User: The target is a STAS domain-containing protein.

Target sequence: MNASRPVVTLDGDTLSVSGVIDPLTVVSVRQEGEKWIRASKTDLQVDLSAMGTAHSVVLSLLLCWHRLAVARSQALRFTGVSERLNSLAALSGLDRHLPGFSFQSSPENLHQS

Starting antibody Fv, with heavy (HC) and light (LC) chains each numbered sequentially: VH: QVQLQESGPGLVKPSETLSLTCTVSGFSVTGAPLHWVRQAPGKGLEWLGVIFSGGQIHYNTPFTSRLTISVDTSKNQFSLKLSSVTAADTAVYYCARLEPGFRVHWGQGTLVTVSS VL: EIVLTQSPDFQSVTPKEKVTITCRASQSVNTNLHWYQQKPDQSPKLLIKHASTLMSGIPSRFSGSGSGTDFTLTINSLEAEDAATYYCQQTFNEPWTFGQGTKLEIK

Backbone model:
């Protein structure tokens, strides 16, 4: 494996992502994560803290993992979501649908809308 | 086992360039994000910047004009250069590696004193 | 820049007592807040990641809670070895920042 390629690993109930996911790597990373999700018998934490610069294709990948987990009656909860990735999700309305992204009906959010 | 070791001169004169190297063993220097953090004596921790495994570098804003982070893959090292140092740059300098799952490996730190 | 303000700055504590340290962020950091312990002449040691997840090998007397702007580190039955300085860190937005630290001493 190239040390600069993105990596998806499962340790206990934590699915972890590292490296930079881009259009060239997104399909293989999605498939590897789906393999881990299907092999798991538990709800999972998805840790994004070691992921490089957020790319918009990451959102489609995370949504695919979310949908797969829902179909299997598994919960995924995302952690290590940077402000940049959260902002990208908010622009697409995905922050409301991916557990662990910041979506809240706080007074601050109401003032911003 | 991942180990990180900072090295460099312990004393640097004002206005010169502070140069440190972090040697990584047990894993590739390109396999995870690598950070520099410093701590002035008796003070708290200050994040200086990061180089991601893809080569992108982010600096803490006050340091953008003085700080250079670089990688030497042939020696499995990454480095910090801080130009135009003053006494305010006296600190223990740490390198750290952020592994998947937010597991952080810290070097032991190296004290750099800026004094004439 | 997101400022993290810890309270208290210093506390002298009797063994076996409960200790609570707070960290307030100047704006939301979601759950991207982490707690470190640092003993003299040592590098920081990660205790709790993502606000509430205890790191492997850390005693269960340590716990963390909170999200958004208000976070708490709790030591439920303080031991002598827990004398150290404690820092919170946010990794939600760059620059990544640390709190000013809370020093715990044993009476």
């Amino acid at each position: 494996m190239n040390a600069s390629r993105p990596v998806v690993t499962l340790d206990g109930d934590t699915l972890s992502v590292s490296g930079v996911i881009d259009p060239l790597t997104v399909v293989s990373v999605r498939q590897e994560g789906e393999k881990w999700i299907r092999a798991s018998k538990t709800d999972l934490q998805v840790d994004l803290s070691a992921m490089g610069t957020a790319h918009s294709v990451v959102l489609s990948l995370l949504l695919c993992w979310h949908r797969l987990a829902v179909a299997r009656s598994q919960a995924l909860r995302f952690t290590g979501v940077s402000e940049r990735l959260n902002s990208l999700a908010a622009l697409s309305g995905l922050d409301r649908h991916l557990p662990g992204f910041s979506f809240q009906s706080s007074p601050e959010n109401l003032h911003q809308s | 086992q991942v180990q990180l070791q900072e090295s460099g001169p312990g004393l640097v004169k004002p206005s010169e360039t502070l140069s440190l190297t972090c040697t990584v063993s047990g894993f590739s220097v390109t396999g995870a994000p690598l950070h520099w953090v410093r701590q002035a004596p008796g003070k708290g921790l200050e994040w200086l910047g990061v180089i991601f495994s893809g080569g992108q570098i982010h600096y803490n804003t006050p340091f953008t004009s003085r700080l250079t982070i670089s990688v030497d893959t042939s020696k499995n090292q990454f480095s910090l250069k801080l130009s135009s140092v003053t006494a305010a740059d006296t600190a223990v300098y740490y390198c750290a590696r952020l592994e998947p799952g937010f597991r952080v490996h810290w070097g032991q730190g190296t004290l750099v004193t800026v004094s004439s | 820049e997101i400022v993290l303000t810890q309270s208290p700055d210093f506390q002298s504590v009797t063994p076996k007592e409960k200790v609570t340290i707070t960290c307030r962020a100047s704006q939301s950091v979601n759950t991207n807040l982490h707690w470190y312990q640092q003993k003299p002449d040592q590098s920081p040691k990660l205790l709790i990641k993502h606000a509430s997840t205890l790191m492997s090998g850390i005693p269960s007397r340590f716990s963390g809670s909170g999200s958004g702007t208000d976070f708490t580190l709790t030591i439920n039955s303080l031991e002598a070895e827990d004398a150290a300085t404690y820092y919170c860190q946010q990794t939600f937005n760059e620059p990544w920042t640390f709190g000013q630290g809370t020093k715990l001493e044993i009476k």

All structures and outcomes here are computed predictions rather than measurements.

The first candidate is HC E99→G in CDR-H3, where the glutamate only grazes target A50. Is predicted binding tighter, looser or the same?

Advisor: Tighter, so this becomes the working design. The glycine makes no lasting contact, but neighboring HC L98 now rests against target S49. Shedding a poorly used charge, or gaining flexibility, may help the loop settle.

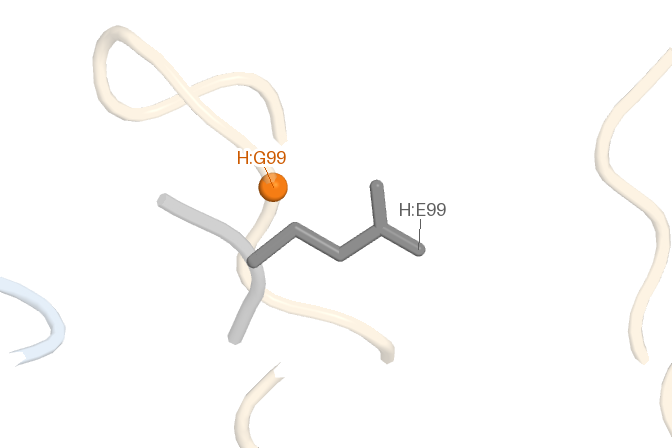
HC E99→G has no target residue near enough to draw; close-ups show the old side chain gray, the new one orange and target residues blue. In every panel, a dashed line is a polar contact in that particular model; the text follows the consensus of the predictions, so the two can differ.

User: LC N93 in CDR-L3 lies against target E83 and hydrogen-bonds to it. Say we introduce N93→S: gain, loss or no real change?

Advisor: A predicted gain, and the mutation is kept. Serine preserves both interactions, while HC T30 gains a backbone hydrogen bond to target S4 and HC Q56 packs against target T53. The shorter side chain may let the antibody seat better.

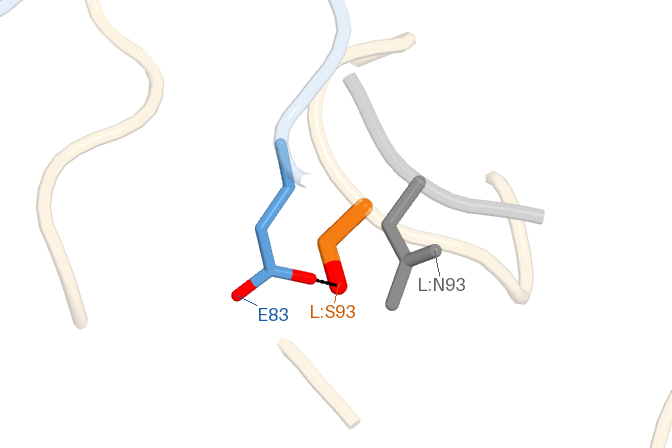
LC N93→S beside target E83.

User: LC T31 in CDR-L1 has no stable contact with the target. Could T31→K weaken the interaction?

Advisor: Yes, it is predicted to weaken it greatly, so threonine stays. Lysine finds no steady partner either, and the contacts do not explain the loss.

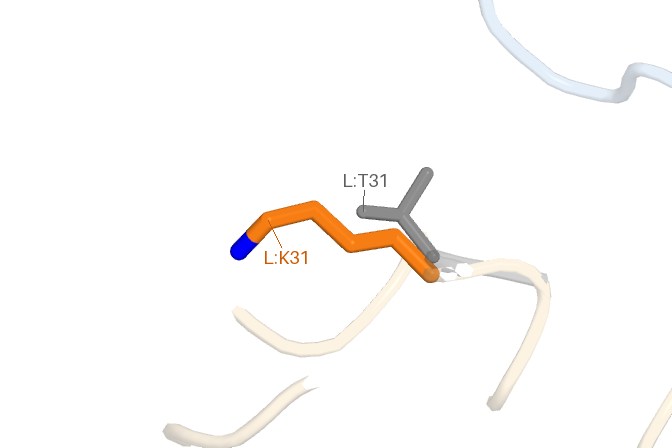
LC T31→K, with no target residue close enough to show.

User: HC S53 in CDR-H2 brushes target S4, G19 and V20. LC H50 in CDR-L2 hydrogen-bonds to target D47 and packs against it and T79. Does HC S53→N with LC H50→S improve complementarity?

Advisor: No, modelled binding worsens sharply, and neither is kept. The asparagine hydrogen-bonds to the backbone of target G19, but LC S50 holds nothing. The HC T30 bond to target S4 and the HC Q56 packing against target T53 also disappear. Losing the histidine is a plausible cause, though this pair cannot separate the effects.

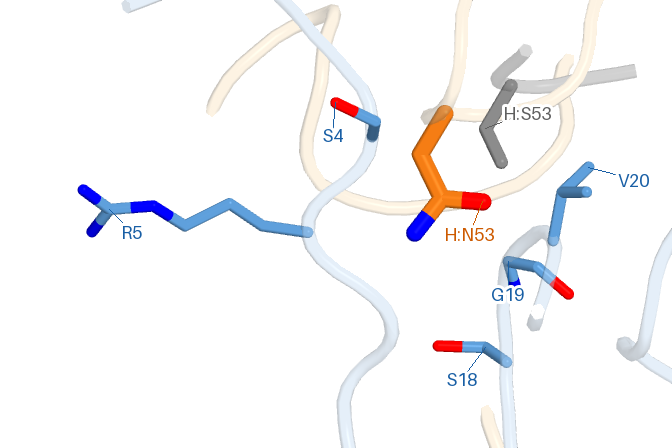
HC S53→N among target S4, R5, S18, G19 and V20.

User: LC F92 in CDR-L3 lies across target S82, E83 and N86, and its backbone hydrogen-bonds to that of E83. Would F92→N compromise the antibody's hold?

Advisor: Yes, the predicted hold is far weaker, and the working design is unchanged. The candidate cannot be placed reliably, so its contacts are unknown. A small amide probably cannot replace the ring's broad packing surface.

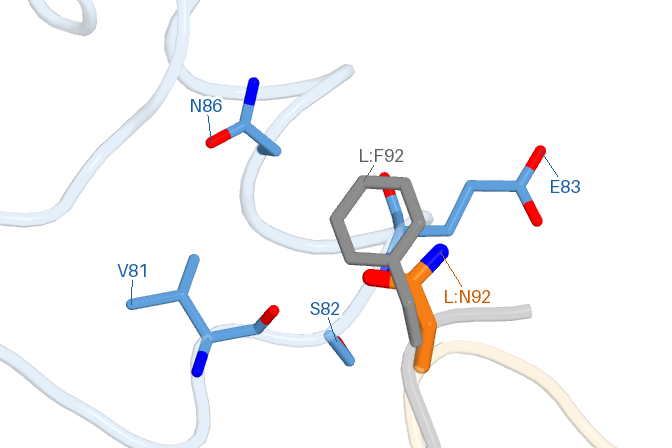
LC F92→N near target V81, S82, E83 and N86.

User: HC T30 in CDR-H1 has that backbone hydrogen bond to target S4. Determine whether binding rises after T30→I.

Advisor: No, computed binding stays about flat, so threonine remains. Isoleucine gives up the bond and leans on target A3 instead, apparently an even trade.

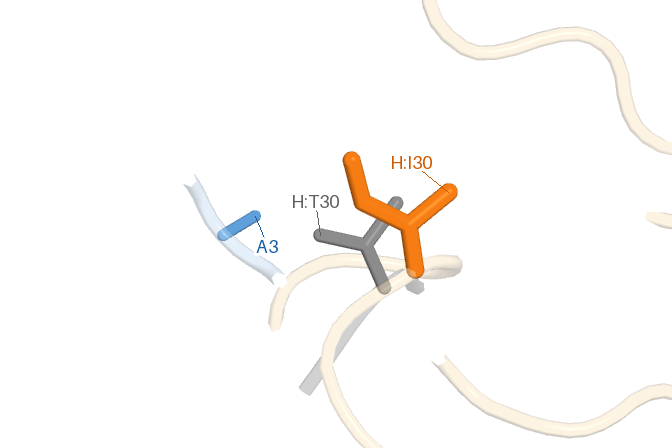
HC T30→I beside target A3.

User: HC P33, also in CDR-H1, sits against target A50. What is the verdict on P33→A: tighter, looser or the same?

Advisor: About the same in the prediction, and proline is retained. Alanine loses the contact, which suggests that this packing contributes little.

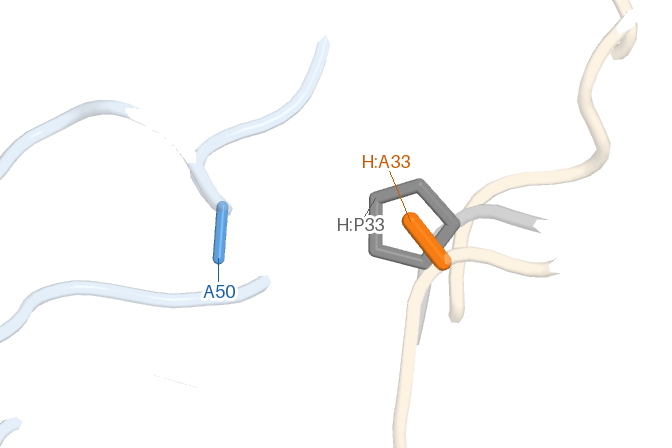
HC P33→A beside target A50.

User: HC P100 in CDR-H3 lightly touches target S16, S18 and A50. Suppose we make P100→F. Gain, loss or no real change?

Advisor: A large predicted loss, so proline stays. No dependable binding arrangement emerges. The ring may be too bulky here, or the loop may need proline's constrained backbone.

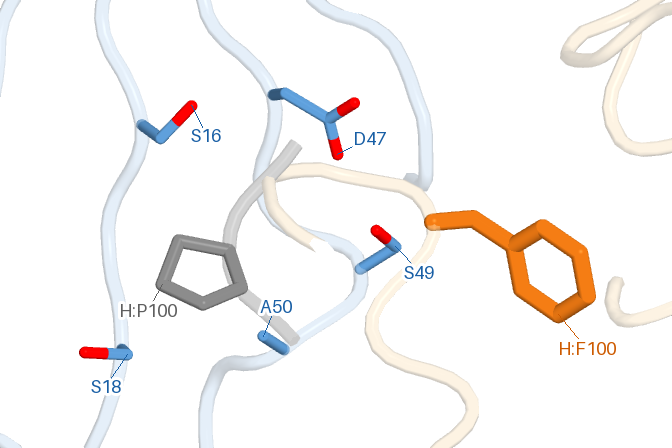
HC P100→F laid onto the working design's pose, near target S16, S18, D47, S49 and A50.

User: Could LC H50→S alone weaken the interaction, given the histidine's contacts with target D47 and T79?

Advisor: Yes, severe weakening is expected, and the mutation is dropped. The docking becomes uncertain. Serine is probably too short to reach the aspartate and cannot pack like a ring. This mutation could therefore account for the earlier paired loss, leaving the effect of HC S53→N unresolved.

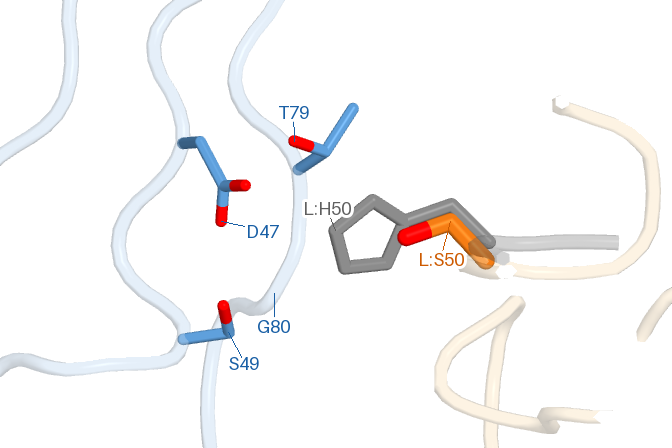
LC H50→S near target D47, S49, T79 and G80.

User: HC F52 in CDR-H2 rests on target G52, and LC F92 covers target S82, E83 and N86. Does HC F52→Y with LC F92→Y improve complementarity?

Advisor: Yes, predicted binding improves, and both enter the working design. HC Y52 packs against target G52 and T53. LC Y92 keeps the earlier packing and backbone bond, adding hydrogen bonds to target N86 and Q104. Tyrosine plausibly suits this polar surface by adding a hydroxyl while preserving the ring, but neither mutation can be credited alone.

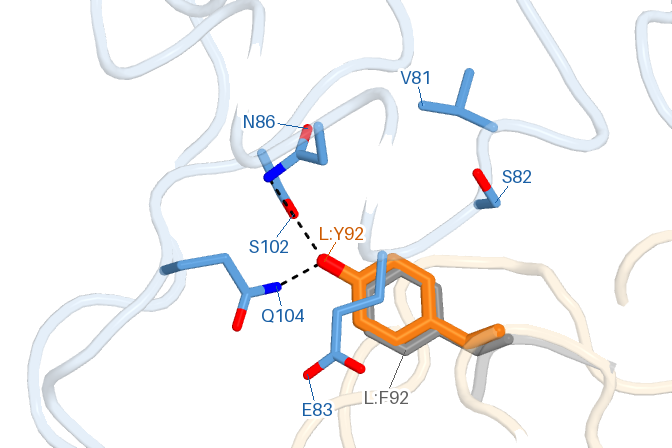
LC F92→Y among target V81, S82, E83, N86, S102 and Q104.

User: HC R103 in CDR-H3 forms a salt bridge with target D11, and LC N30 in CDR-L1 hydrogen-bonds to the backbone of target G100. Would HC R103→Y with LC N30→T compromise the hold?

Advisor: Yes, the modelled hold loosens greatly, so both are discarded. Neither new residue keeps a steady contact. Tyrosine lacks the positive charge, and threonine may not reach the target backbone; either loss, or both, could be responsible.

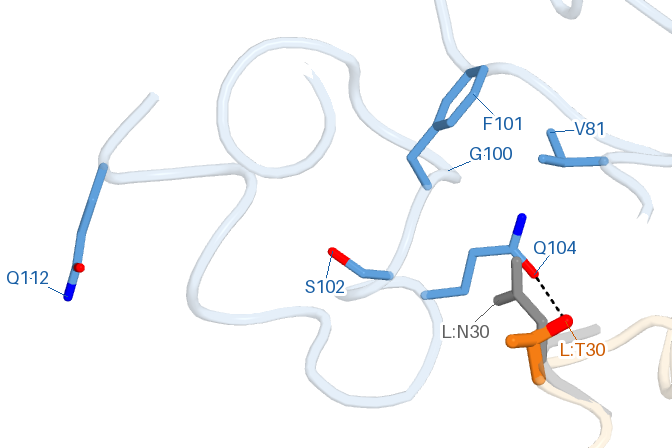
LC N30→T near target V81, G100, F101, S102, Q104 and Q112.

User: Framework residue LC K49 just reaches target D47, while LC Y92 engages target S82, E83, N86 and Q104. Does binding rise after LC K49→Y with LC Y92→H?

Advisor: No, it is predicted to fall steeply, and neither is adopted. There is no trustworthy pose to inspect. Histidine offers a smaller ring, and replacing lysine removes a positive charge near an aspartate, but their shares of the loss are unknown.

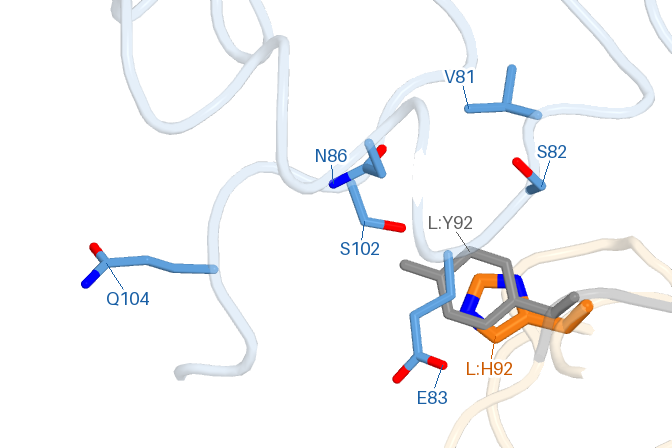
LC Y92→H among target V81, S82, E83, N86, S102 and Q104.

User: HC A32 in CDR-H1 has no persistent target contact. Give a verdict on A32→S: tighter, looser or the same?

Advisor: Much the same by prediction, so alanine stays. Serine also finds no partner, and HC Y52 loses its packing against target G52 at little apparent cost.

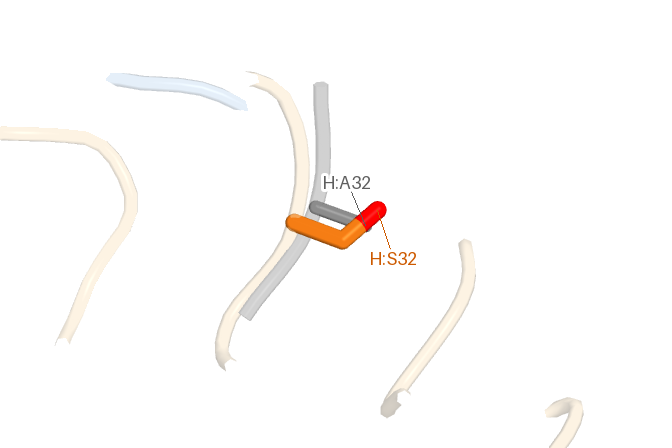
HC A32→S, with no target residue within drawing range.

User: HC L98 in CDR-H3 now only skims target S49 and A50, as LC K49 does target D47. Say we combine HC L98→R and LC K49→H: gain, loss or no real change?

Advisor: A heavy computed loss, leaving the working design as it is. The complex cannot be modelled with confidence. A long, charged arginine may fit poorly in leucine's place. Both candidates that replace LC K49 fare badly, but each carries another mutation, so the lysine's importance remains uncertain.

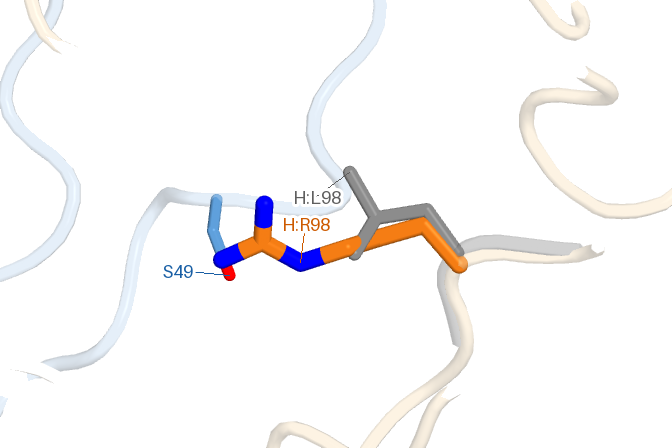
HC L98→R laid onto the working design's pose, beside target S49.

User: HC S53 makes glancing contact with target A3, S4, G19, V20 and G52. Could S53→I weaken the interaction?

Advisor: Unlikely; it is predicted to strengthen it, and it is carried forward. Isoleucine packs against target S4 and G19, and the pose shifts. HC Y52 gains packing with target A50 and M51, and HC Q56 with target V20. The larger nonpolar side chain probably fills space that serine leaves open.

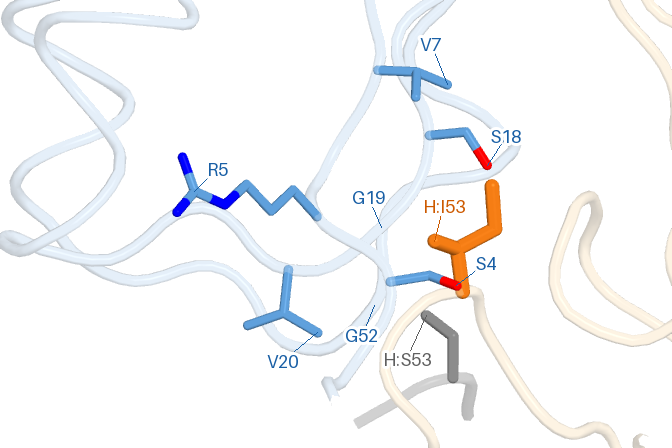
HC S53→I among target S4, R5, V7, S18, G19, V20 and G52.

User: LC N32 in CDR-L1 nestles against target G80 and hydrogen-bonds to the backbone of target V81. Does N32→Y improve complementarity?

Advisor: No, predicted binding is far worse, and asparagine stays. The candidate has no well-defined placement. Tyrosine is probably too large for a spot so close to the target backbone, and it gives up the hydrogen-bonding amide.

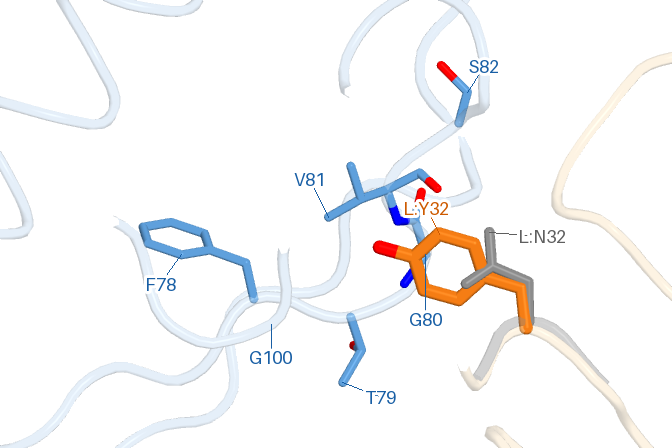
LC N32→Y laid onto the working design's pose, near target F78, T79, G80, V81, S82 and G100.

User: Which design is best overall?

Advisor: The one carrying HC F52→Y, S53→I and E99→G with LC F92→Y and N93→S. Its predicted binding is far better than the starting design's, and its interface is modelled with confidence.

Its sequence: VH: QVQLQESGPGLVKPSETLSLTCTVSGFSVTGAPLHWVRQAPGKGLEWLGVIYIGGQIHYNTPFTSRLTISVDTSKNQFSLKLSSVTAADTAVYYCARLGPGFRVHWGQGTLVTVSS VL: EIVLTQSPDFQSVTPKEKVTITCRASQSVNTNLHWYQQKPDQSPKLLIKHASTLMSGIPSRFSGSGSGTDFTLTINSLEAEDAATYYCQQTYSEPWTFGQGTKLEIK

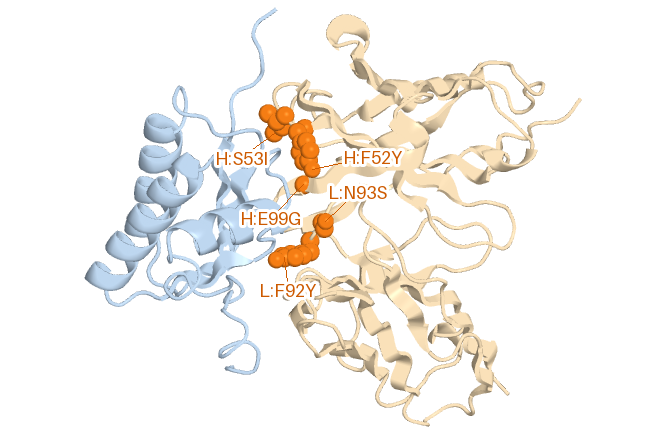
The whole final complex, with the target pale blue, the binder pale orange and side chains that differ from the start as orange spheres.

User: What does this target want from a binder?

Advisor: On the light chain, the predictions favor histidine at LC 50 against target D47 and T79, and a compact amide at LC 32 against target G80 and V81. They favor a large aromatic ring at LC 92 over target S82 and E83, with a small serine beside it at LC 93. The LC Y92 bonds to target N86 and Q104 are absent from the final model, so the ring looks more dependable than the hydroxyl.

On the heavy chain, they favor glycine over glutamate at HC 99 and nonpolar bulk at HC 53 against target S4 and G19. Aromatic HC Y52 covers target A50 to G52, while polar HC Q56 and H58 hydrogen-bond to target T53. HC L98, the HC R103 salt bridge to target D11, the LC N30 bond to target G100, and LC K49 seem worth preserving, though that evidence comes from paired mutations.

HC 30, 32 and 33 tolerate the substitutions tried. The predictions argue against bulky rings at HC 100 or LC 32, small polar replacements for the rings at LC 50 or LC 92, and lysine at LC 31.